# A minibinder against spore coat protein CotB

The target is spore coat protein CotB.

Target sequence: MIDNQKYVILSLELHLFFSRIMKEHALFLEAGFTNKNYNLAMEADHYKKQFEDLLSYTVSASNGIIRPDILYSEELVTTLTSVAEQKTEEFTGIEINKNITTRELNLQSGVNPQVGQDLVNYVAQLNSDAIRLLDGLINFKERVLDGVLSCTIFTSNYPLLLEHIIHEANLYRSYVVDLENKIDIESKNAKEIELFWDHIMMEHALFMRGLLDPSEGELINTSNDFAIKFNELIEKTNEMTDSNIKNITEETLNETVEFKDFKEAGASGIEQCKIKSIILPLLADHVLREANHYIRILESYKNM

Starting binder sequence: DLTPEEKEEIAERFAERYLRYVERFGGDDDDDDSEYPYGMTPEEFKEIQKDYMKYYGIDPDLLDEEIDR

Modelled complex:
């Protein structure tokens, strides 16, 4: 059972990463609907705003609390994120609360922070709100996916992307529930976590391969090579044993760093209009931050 | 809005990004543009990083200073 200090730290760090992911999922859903489905776009916009609020409340409580590794990883924001938000708002006409990103860039980490009962209660309220919001967002994502698979809804988002973001929302919800039960979410089984995030990385490569303009043949091929490599890592990880776990984790870390570098150059190129694609600038930054998140997790496993 | 210390920290991150690009994609002994991801030479990539620094209100010449460290 984790103590109050760890409960607060892990909860705030979880929300800083995942509530931003959720608000961006809602934005991507909103941007993908046609004019016929304006009611679905408005529902997505509602969830985008609610997760913006959750993120904003989380940021307000986080200064001096979260660990240095979280900020250093750039999983919360990168130096590319502000431009990505500006460009995506301009392209889509979907409002983004950019002040949240400015406030996150100013966050300071802490070491052994003092955690009073008022902060514990505040975090418990954030966790309760997150579960309620996630239940709604997961239901919404599932309704959209069901409509796409039954051919009653068109969206420009791949069906695989819809499944992808449902899986991430379910993971986030499961971690909040675990924290409310005082479970150490950092003690999860490494094999299961690597399988989950290797699938996420493989799917990012598949999305990039499909969203690059057909004339970007070399970039499409590179994206495909990453998808193949992460599929191979998934197969190796399925066969993971105590005797090979360190080698598999190290190989996965090296590959994820290479993929992160590819995503980072890609995000810069997309944001500056050097790459032909239908990849929203914020989607490019989004998948970069998820790679940064996974790298931090893999580094923690390497040091175990 | 950003303090001088915050501006320097951001400039360091852009310099690191440039140096990793050159290390991973540019090579140290070739100028063959066909090997650069996304068709961006190291110089073009550096100019992109400077444009981001301008967005933050940071002197882009600070990038060159950080790279030289």

All structures and outcomes here are computed predictions, and no binding has been measured.

## p.Arg24Gln

The first design replaces Arg24, in binder helix 1, with neutral glutamine. The starting binder has no reliable placement on the target, so the arginine has no assignable partners.

In the prediction, p.Arg24Gln makes little difference to binding. The placement stays uncertain, and the starting sequence remains the best design so far.

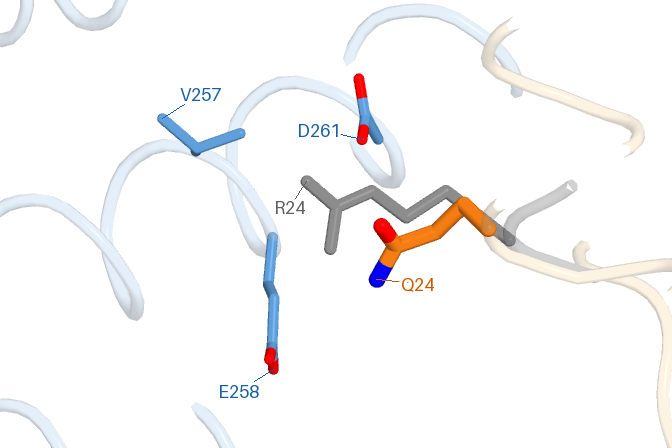
The p.Arg24Gln site, with the old side chain in gray, the new one in orange, and target Val257, Glu258 and Asp261 in blue. These views use one predicted model apiece and draw its polar contacts as dashes; the description keeps to bonds found in a majority of the models.

## p.Ile10Tyr

Binder Ile10, also in helix 1 and without defined partners, becomes a larger, aromatic tyrosine.

With p.Ile10Tyr, the binder is expected to bind less readily. Neither version docks convincingly, so contacts cannot explain the loss. Ile10 stays.

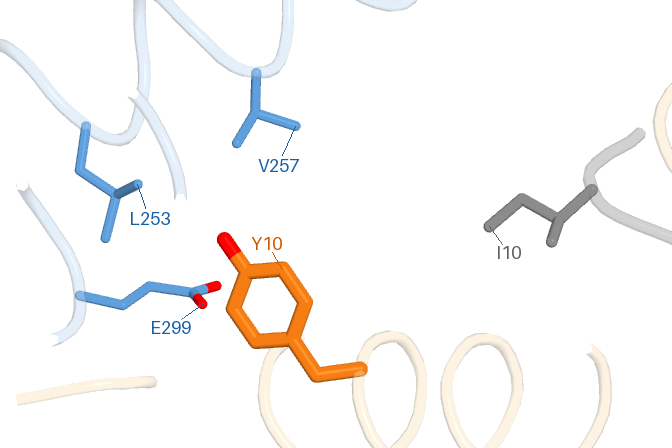
The p.Ile10Tyr site with target Leu253, Val257 and Glu299, the old binder superimposed on the new pose.

## p.Arg17Gln

Arg17 of binder helix 1, whose contacts are likewise undefined, becomes glutamine.

This design is predicted to outperform the best design so far. Gln17 hydrogen-bonds to target Thr79 and rests against target Glu264, linking two segments that are distant in sequence. Its shorter side chain probably fits the space better and presents an amide to the threonine. The substitution is carried forward.

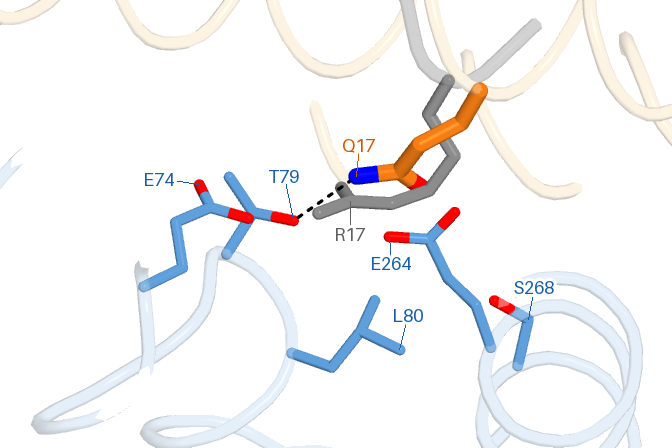
The p.Arg17Gln site with target Glu74, Thr79, Leu80, Glu264 and Ser268.

## p.Glu6Arg

Glu6, early in binder helix 1, only grazes target Leu105 and Asn106. Arginine lengthens the side chain and reverses its charge.

The modelled interface after p.Glu6Arg is plausibly much more stable. Arg6 hydrogen-bonds to the backbone of target Leu105 and Leu107. Nearby, the backbone of binder Asp1 bonds to target Asn106, and binder Leu2 settles against target Leu105. Arginine can donate hydrogen bonds to backbone carbonyls, as glutamate cannot, which probably secures the binder's N-terminus. Arg6 is kept.

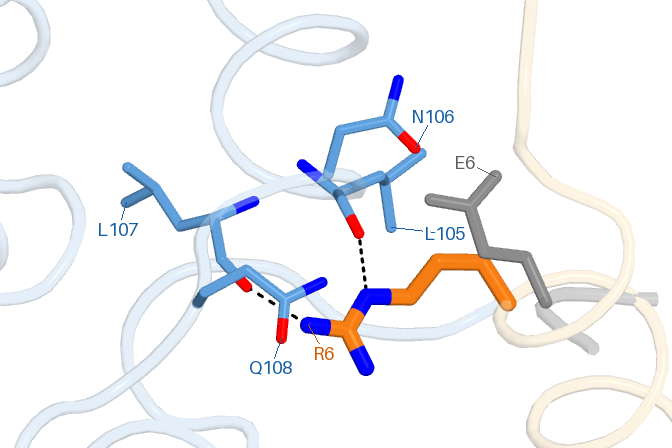
The p.Glu6Arg site with target Leu105, Asn106, Leu107 and Gln108.

## p.Arg20Pro/p.Gln49Arg

Proline replaces Arg20 in binder helix 1, and arginine replaces Gln49 in helix 2. Arg20 forms salt bridges with target Asp261 and Glu264, while lying near the positive target Lys260. Gln49 has no consistent partner.

The pair amounts to a large loss for predicted binding, and the binder no longer has a dependable placement. Proline removes the salt bridges and tends to disrupt helices, making it the likelier cause, although neither substitution is tested alone. Both are dropped.

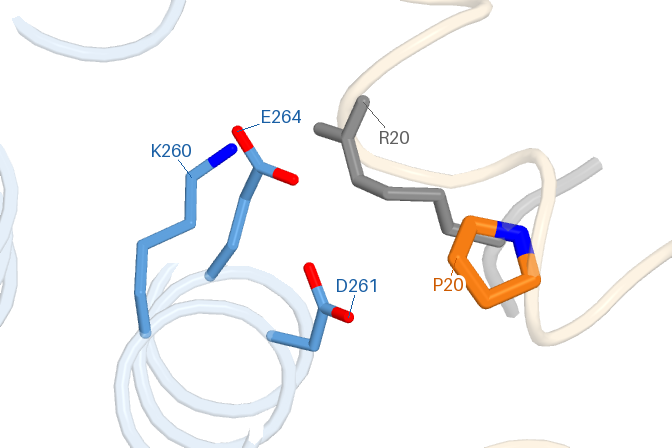
The p.Arg20Pro site with target Lys260, Asp261 and Glu264, the variant superimposed on the earlier design's pose.

## p.Phe14His/p.Gln17Asp

In binder helix 1, Phe14 becomes histidine and Gln17 becomes aspartate. Both original residues touch target Thr79, and Gln17 also meets target Glu264.

With these substitutions, the binder is expected to bind far less readily. His14 still touches Thr79, but Asp17 loses the hydrogen bond and puts a negative charge beside Glu264. Among other shifts, binder Arg20 loses its salt bridge to that glutamate. Repulsion is a reasonable explanation, though the histidine may contribute. Neither change is kept.

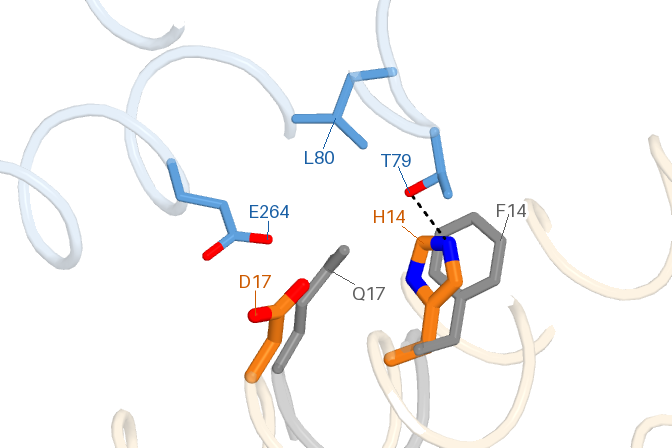
The p.Phe14His/p.Gln17Asp sites with target Thr79, Leu80 and Glu264.

## p.Gln17Asn/p.Tyr52Leu

Binder Gln17, between target Thr79 and Glu264, shortens to asparagine, while Tyr52 in helix 2 becomes leucine. The tyrosine lies against target Leu80, Val83, Glu271 and Gln272, and hydrogen-bonds to Glu271.

In the computed comparison, this pair underperforms the best design so far. Asn17 preserves glutamine's contacts, whereas Leu52 retains only Val83. New contacts from binder Phe45, Ile48 and Gln49 to target Ser268 apparently do not compensate. The missing ring and hydroxyl are the likelier cause, but their effect is not isolated. Gln17 and Tyr52 stay.

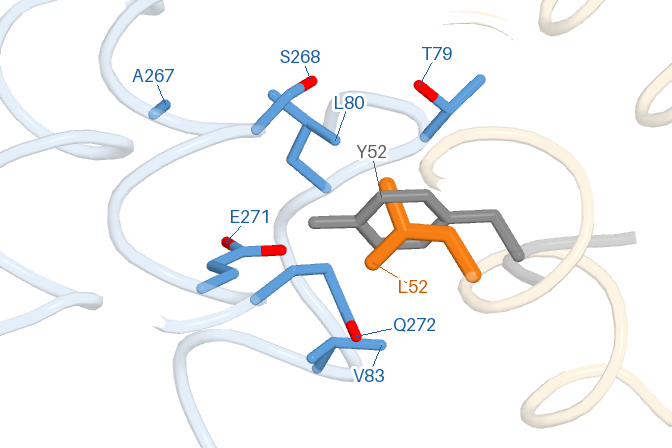
The p.Tyr52Leu site with target residues including Leu80, Val83, Ser268, Glu271 and Gln272.

## p.Met40Thr

Met40, in the loop between the binder's helices, leans on target Lys274. It becomes the shorter, more polar threonine.

After p.Met40Thr, the predicted interface is plausibly much less stable, and the binder's placement becomes uncertain. Threonine may lack the reach to cover the lysine's hydrocarbon stem, or its branching may reshape the loop. Met40 is retained.

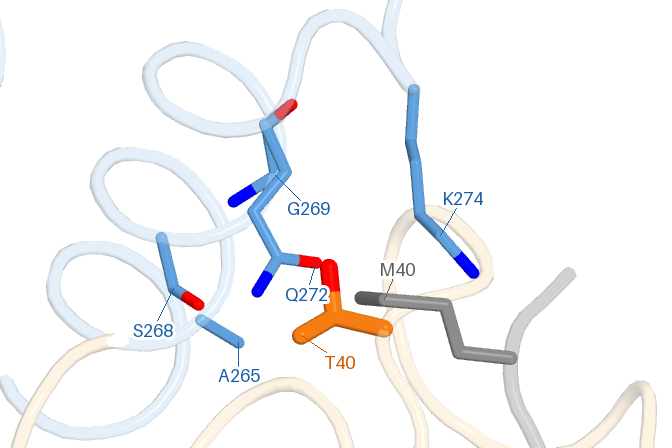
The p.Met40Thr site with target Ala265, Ser268, Gly269, Gln272 and Lys274.

## p.Tyr56Trp

Tyr56 in binder helix 2 rests on target Thr79 and hydrogen-bonds to its backbone. Tryptophan takes its place.

As modelled, p.Tyr56Trp is a large loss for binding. Trp56 touches target Thr79 and Leu105 but lacks the hydrogen bond. Binder Asp1, Leu2 and Arg6 lose their respective contacts with target Asn106, Leu105 and Leu107. The bulkier ring may therefore both sacrifice a polar contact and crowd the N-terminal anchor. Tyr56 stays.

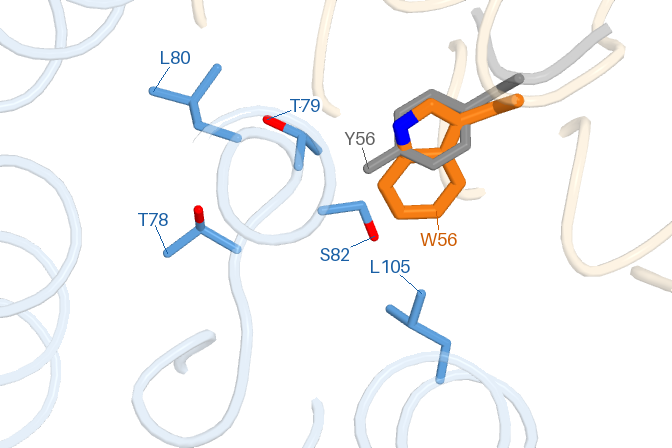
The p.Tyr56Trp site with target Thr78, Thr79, Leu80, Ser82 and Leu105.

## p.Arg6Tyr/p.Tyr36Phe

Binder Arg6, bonded to the backbone of target Leu105 and Leu107, becomes tyrosine. Binder loop residue Tyr36, which only brushes target Glu218, becomes phenylalanine.

The binder is now predicted to bind much less readily. Tyr6 merely skims Leu105, and Phe36 remains marginal at Glu218. Binder Arg20, Ile48 and Tyr52 also lose some packing. The missing backbone bonds probably matter most, though a contribution from position 36 cannot be excluded. Both substitutions are discarded.

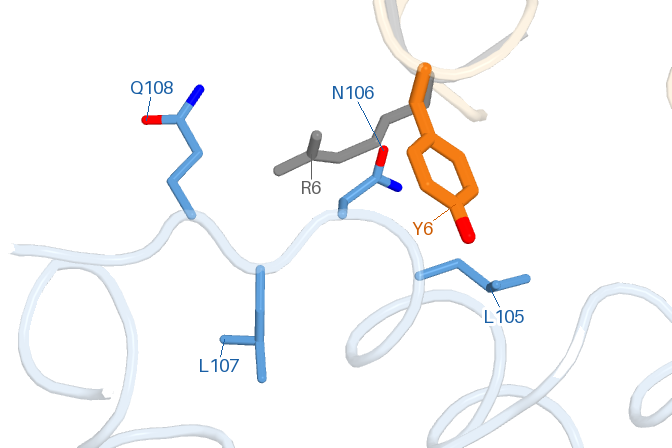
The p.Arg6Tyr site with target Leu105, Asn106, Leu107 and Gln108.

## p.Tyr38Phe

Binder loop residue Tyr38 sits among target Leu219, Phe262, Ala265, Gly266 and Ile275, hydrogen-bonding to the backbone of Phe262 and Gly266. Phenylalanine removes its hydroxyl.

By prediction, this design outperforms the best design so far. Phe38 keeps the same neighbours without the hydrogen bonds, and binder Phe25 gains contact with target Ala265. In such a nonpolar pocket, burying a hydroxyl may cost more than its bonds repay. Phe38 is carried forward.

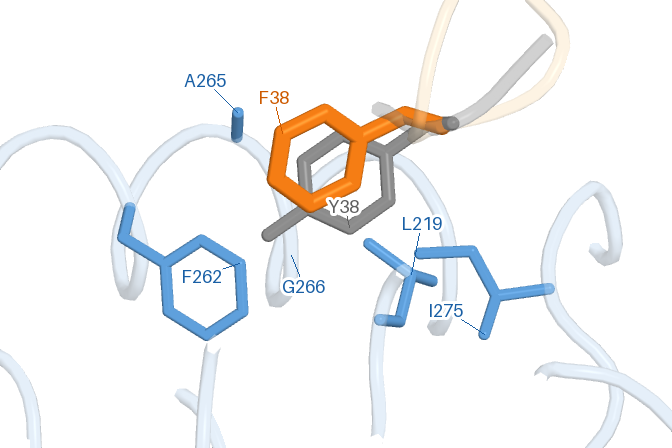
The p.Tyr38Phe site with target Leu219, Phe262, Ala265, Gly266 and Ile275.

## p.Glu9Tyr/p.Thr41Ser

Glu9 in binder helix 1 becomes tyrosine, and loop residue Thr41 becomes serine. Neither original residue engages the target consistently.

The computed interface after this pair is plausibly more stable. Tyr9 lies against target Tyr72, while Ser41 has no lasting partner. Binder Thr3, Arg24 and Met40 gain contacts with target Asn106, Glu258 and Gly269, respectively, although binder Arg13 releases the Tyr72 backbone and binder Phe25 leaves target Phe262. Aromatic packing could explain the gain, but so might an effect of serine on the loop. Both are kept.

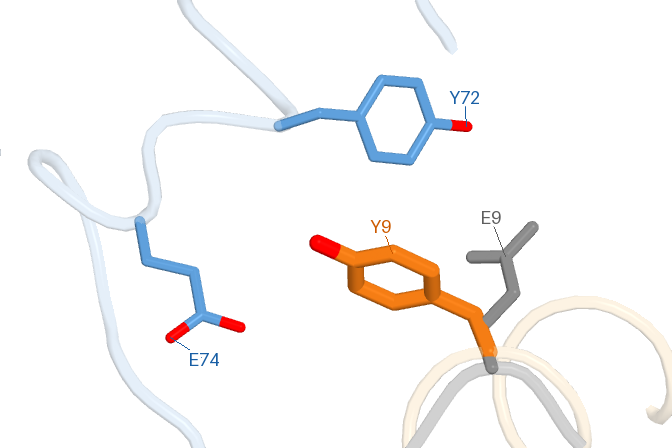
The p.Glu9Tyr site with target Tyr72 and Glu74.

## p.Tyr55Phe

Tyr55 in binder helix 2, which covers target Ser82 and Val83, becomes phenylalanine.

For predicted binding, p.Tyr55Phe is essentially neutral. Phe55 touches the same residues, suggesting that the hydroxyl adds little. The best design so far keeps Tyr55.

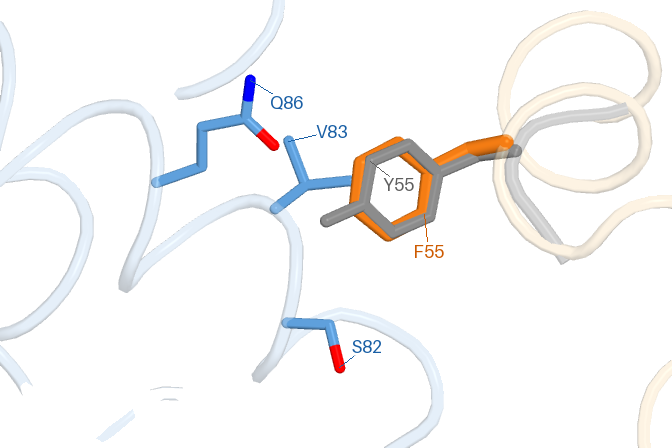
The p.Tyr55Phe site with target Ser82, Val83 and Gln86.

## p.Gly39Leu

Binder loop residue Gly39, in glancing contact with target Lys274, becomes leucine.

With p.Gly39Leu, the binder is expected to bind less readily. Leu39 finds no stable partner. Binder Phe25 and Tyr52 gain some packing, but Tyr52 loses its hydrogen bond to target Gln272. Glycine may permit a loop shape that leucine disfavors, though the contacts do not settle this. Gly39 stays.

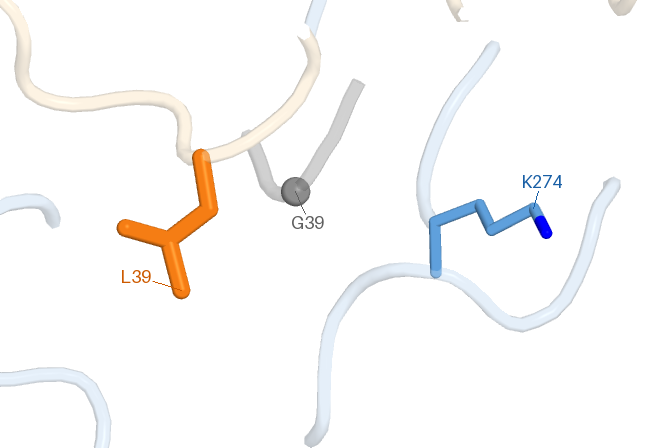
The p.Gly39Leu site with target Lys274.

## The resulting design

The best design overall carries p.Glu6Arg/p.Glu9Tyr/p.Arg17Gln/p.Tyr38Phe/p.Thr41Ser. It is predicted to be far better than the starting binder, and its interface is modelled with confidence.

Final binder sequence: DLTPERKEYIAERFAEQYLRYVERFGGDDDDDDSEYPFGMSPEEFKEIQKDYMKYYGIDPDLLDEEIDR

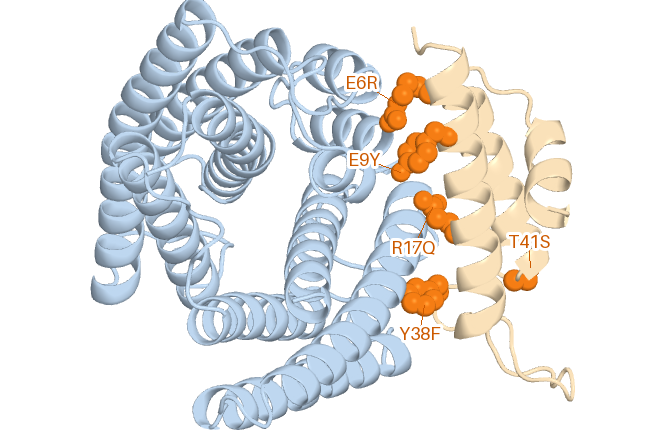
The final complex, with the target in pale blue, the binder in pale orange, and side chains that differ from the start as orange spheres.

## What CotB wants from a binder

Along binder helix 1, the predictions favor a long hydrogen-bond donor, Arg6, at the backbone around target Leu105, and a neutral amide, Gln17, between target Thr79 and Glu264. Binder Arg13 pairs with target Glu74, and binder Arg20 and Arg24 with target Asp261. An aromatic ring at position 9 appears to suit target Tyr72, although it is tested only alongside Ser41.

In the binder loop, they favor a nonpolar ring at 38 for the pocket around target Phe262, glycine at 39, and a long, flexible methionine at 40 against target Lys274. In helix 2, tyrosines at 52 and 56 combine packing with hydrogen bonds, the former to target Glu271 and Gln272 and the latter to target Thr79. Position 55 accepts tyrosine or phenylalanine.

The predictions disfavor threonine at binder position 40, tryptophan at 56, leucine at 39 and, in the starting background, tyrosine at 10. Paired substitutions warn more tentatively against tyrosine at 6, a negative charge at 17, proline at 20 and leucine at 52.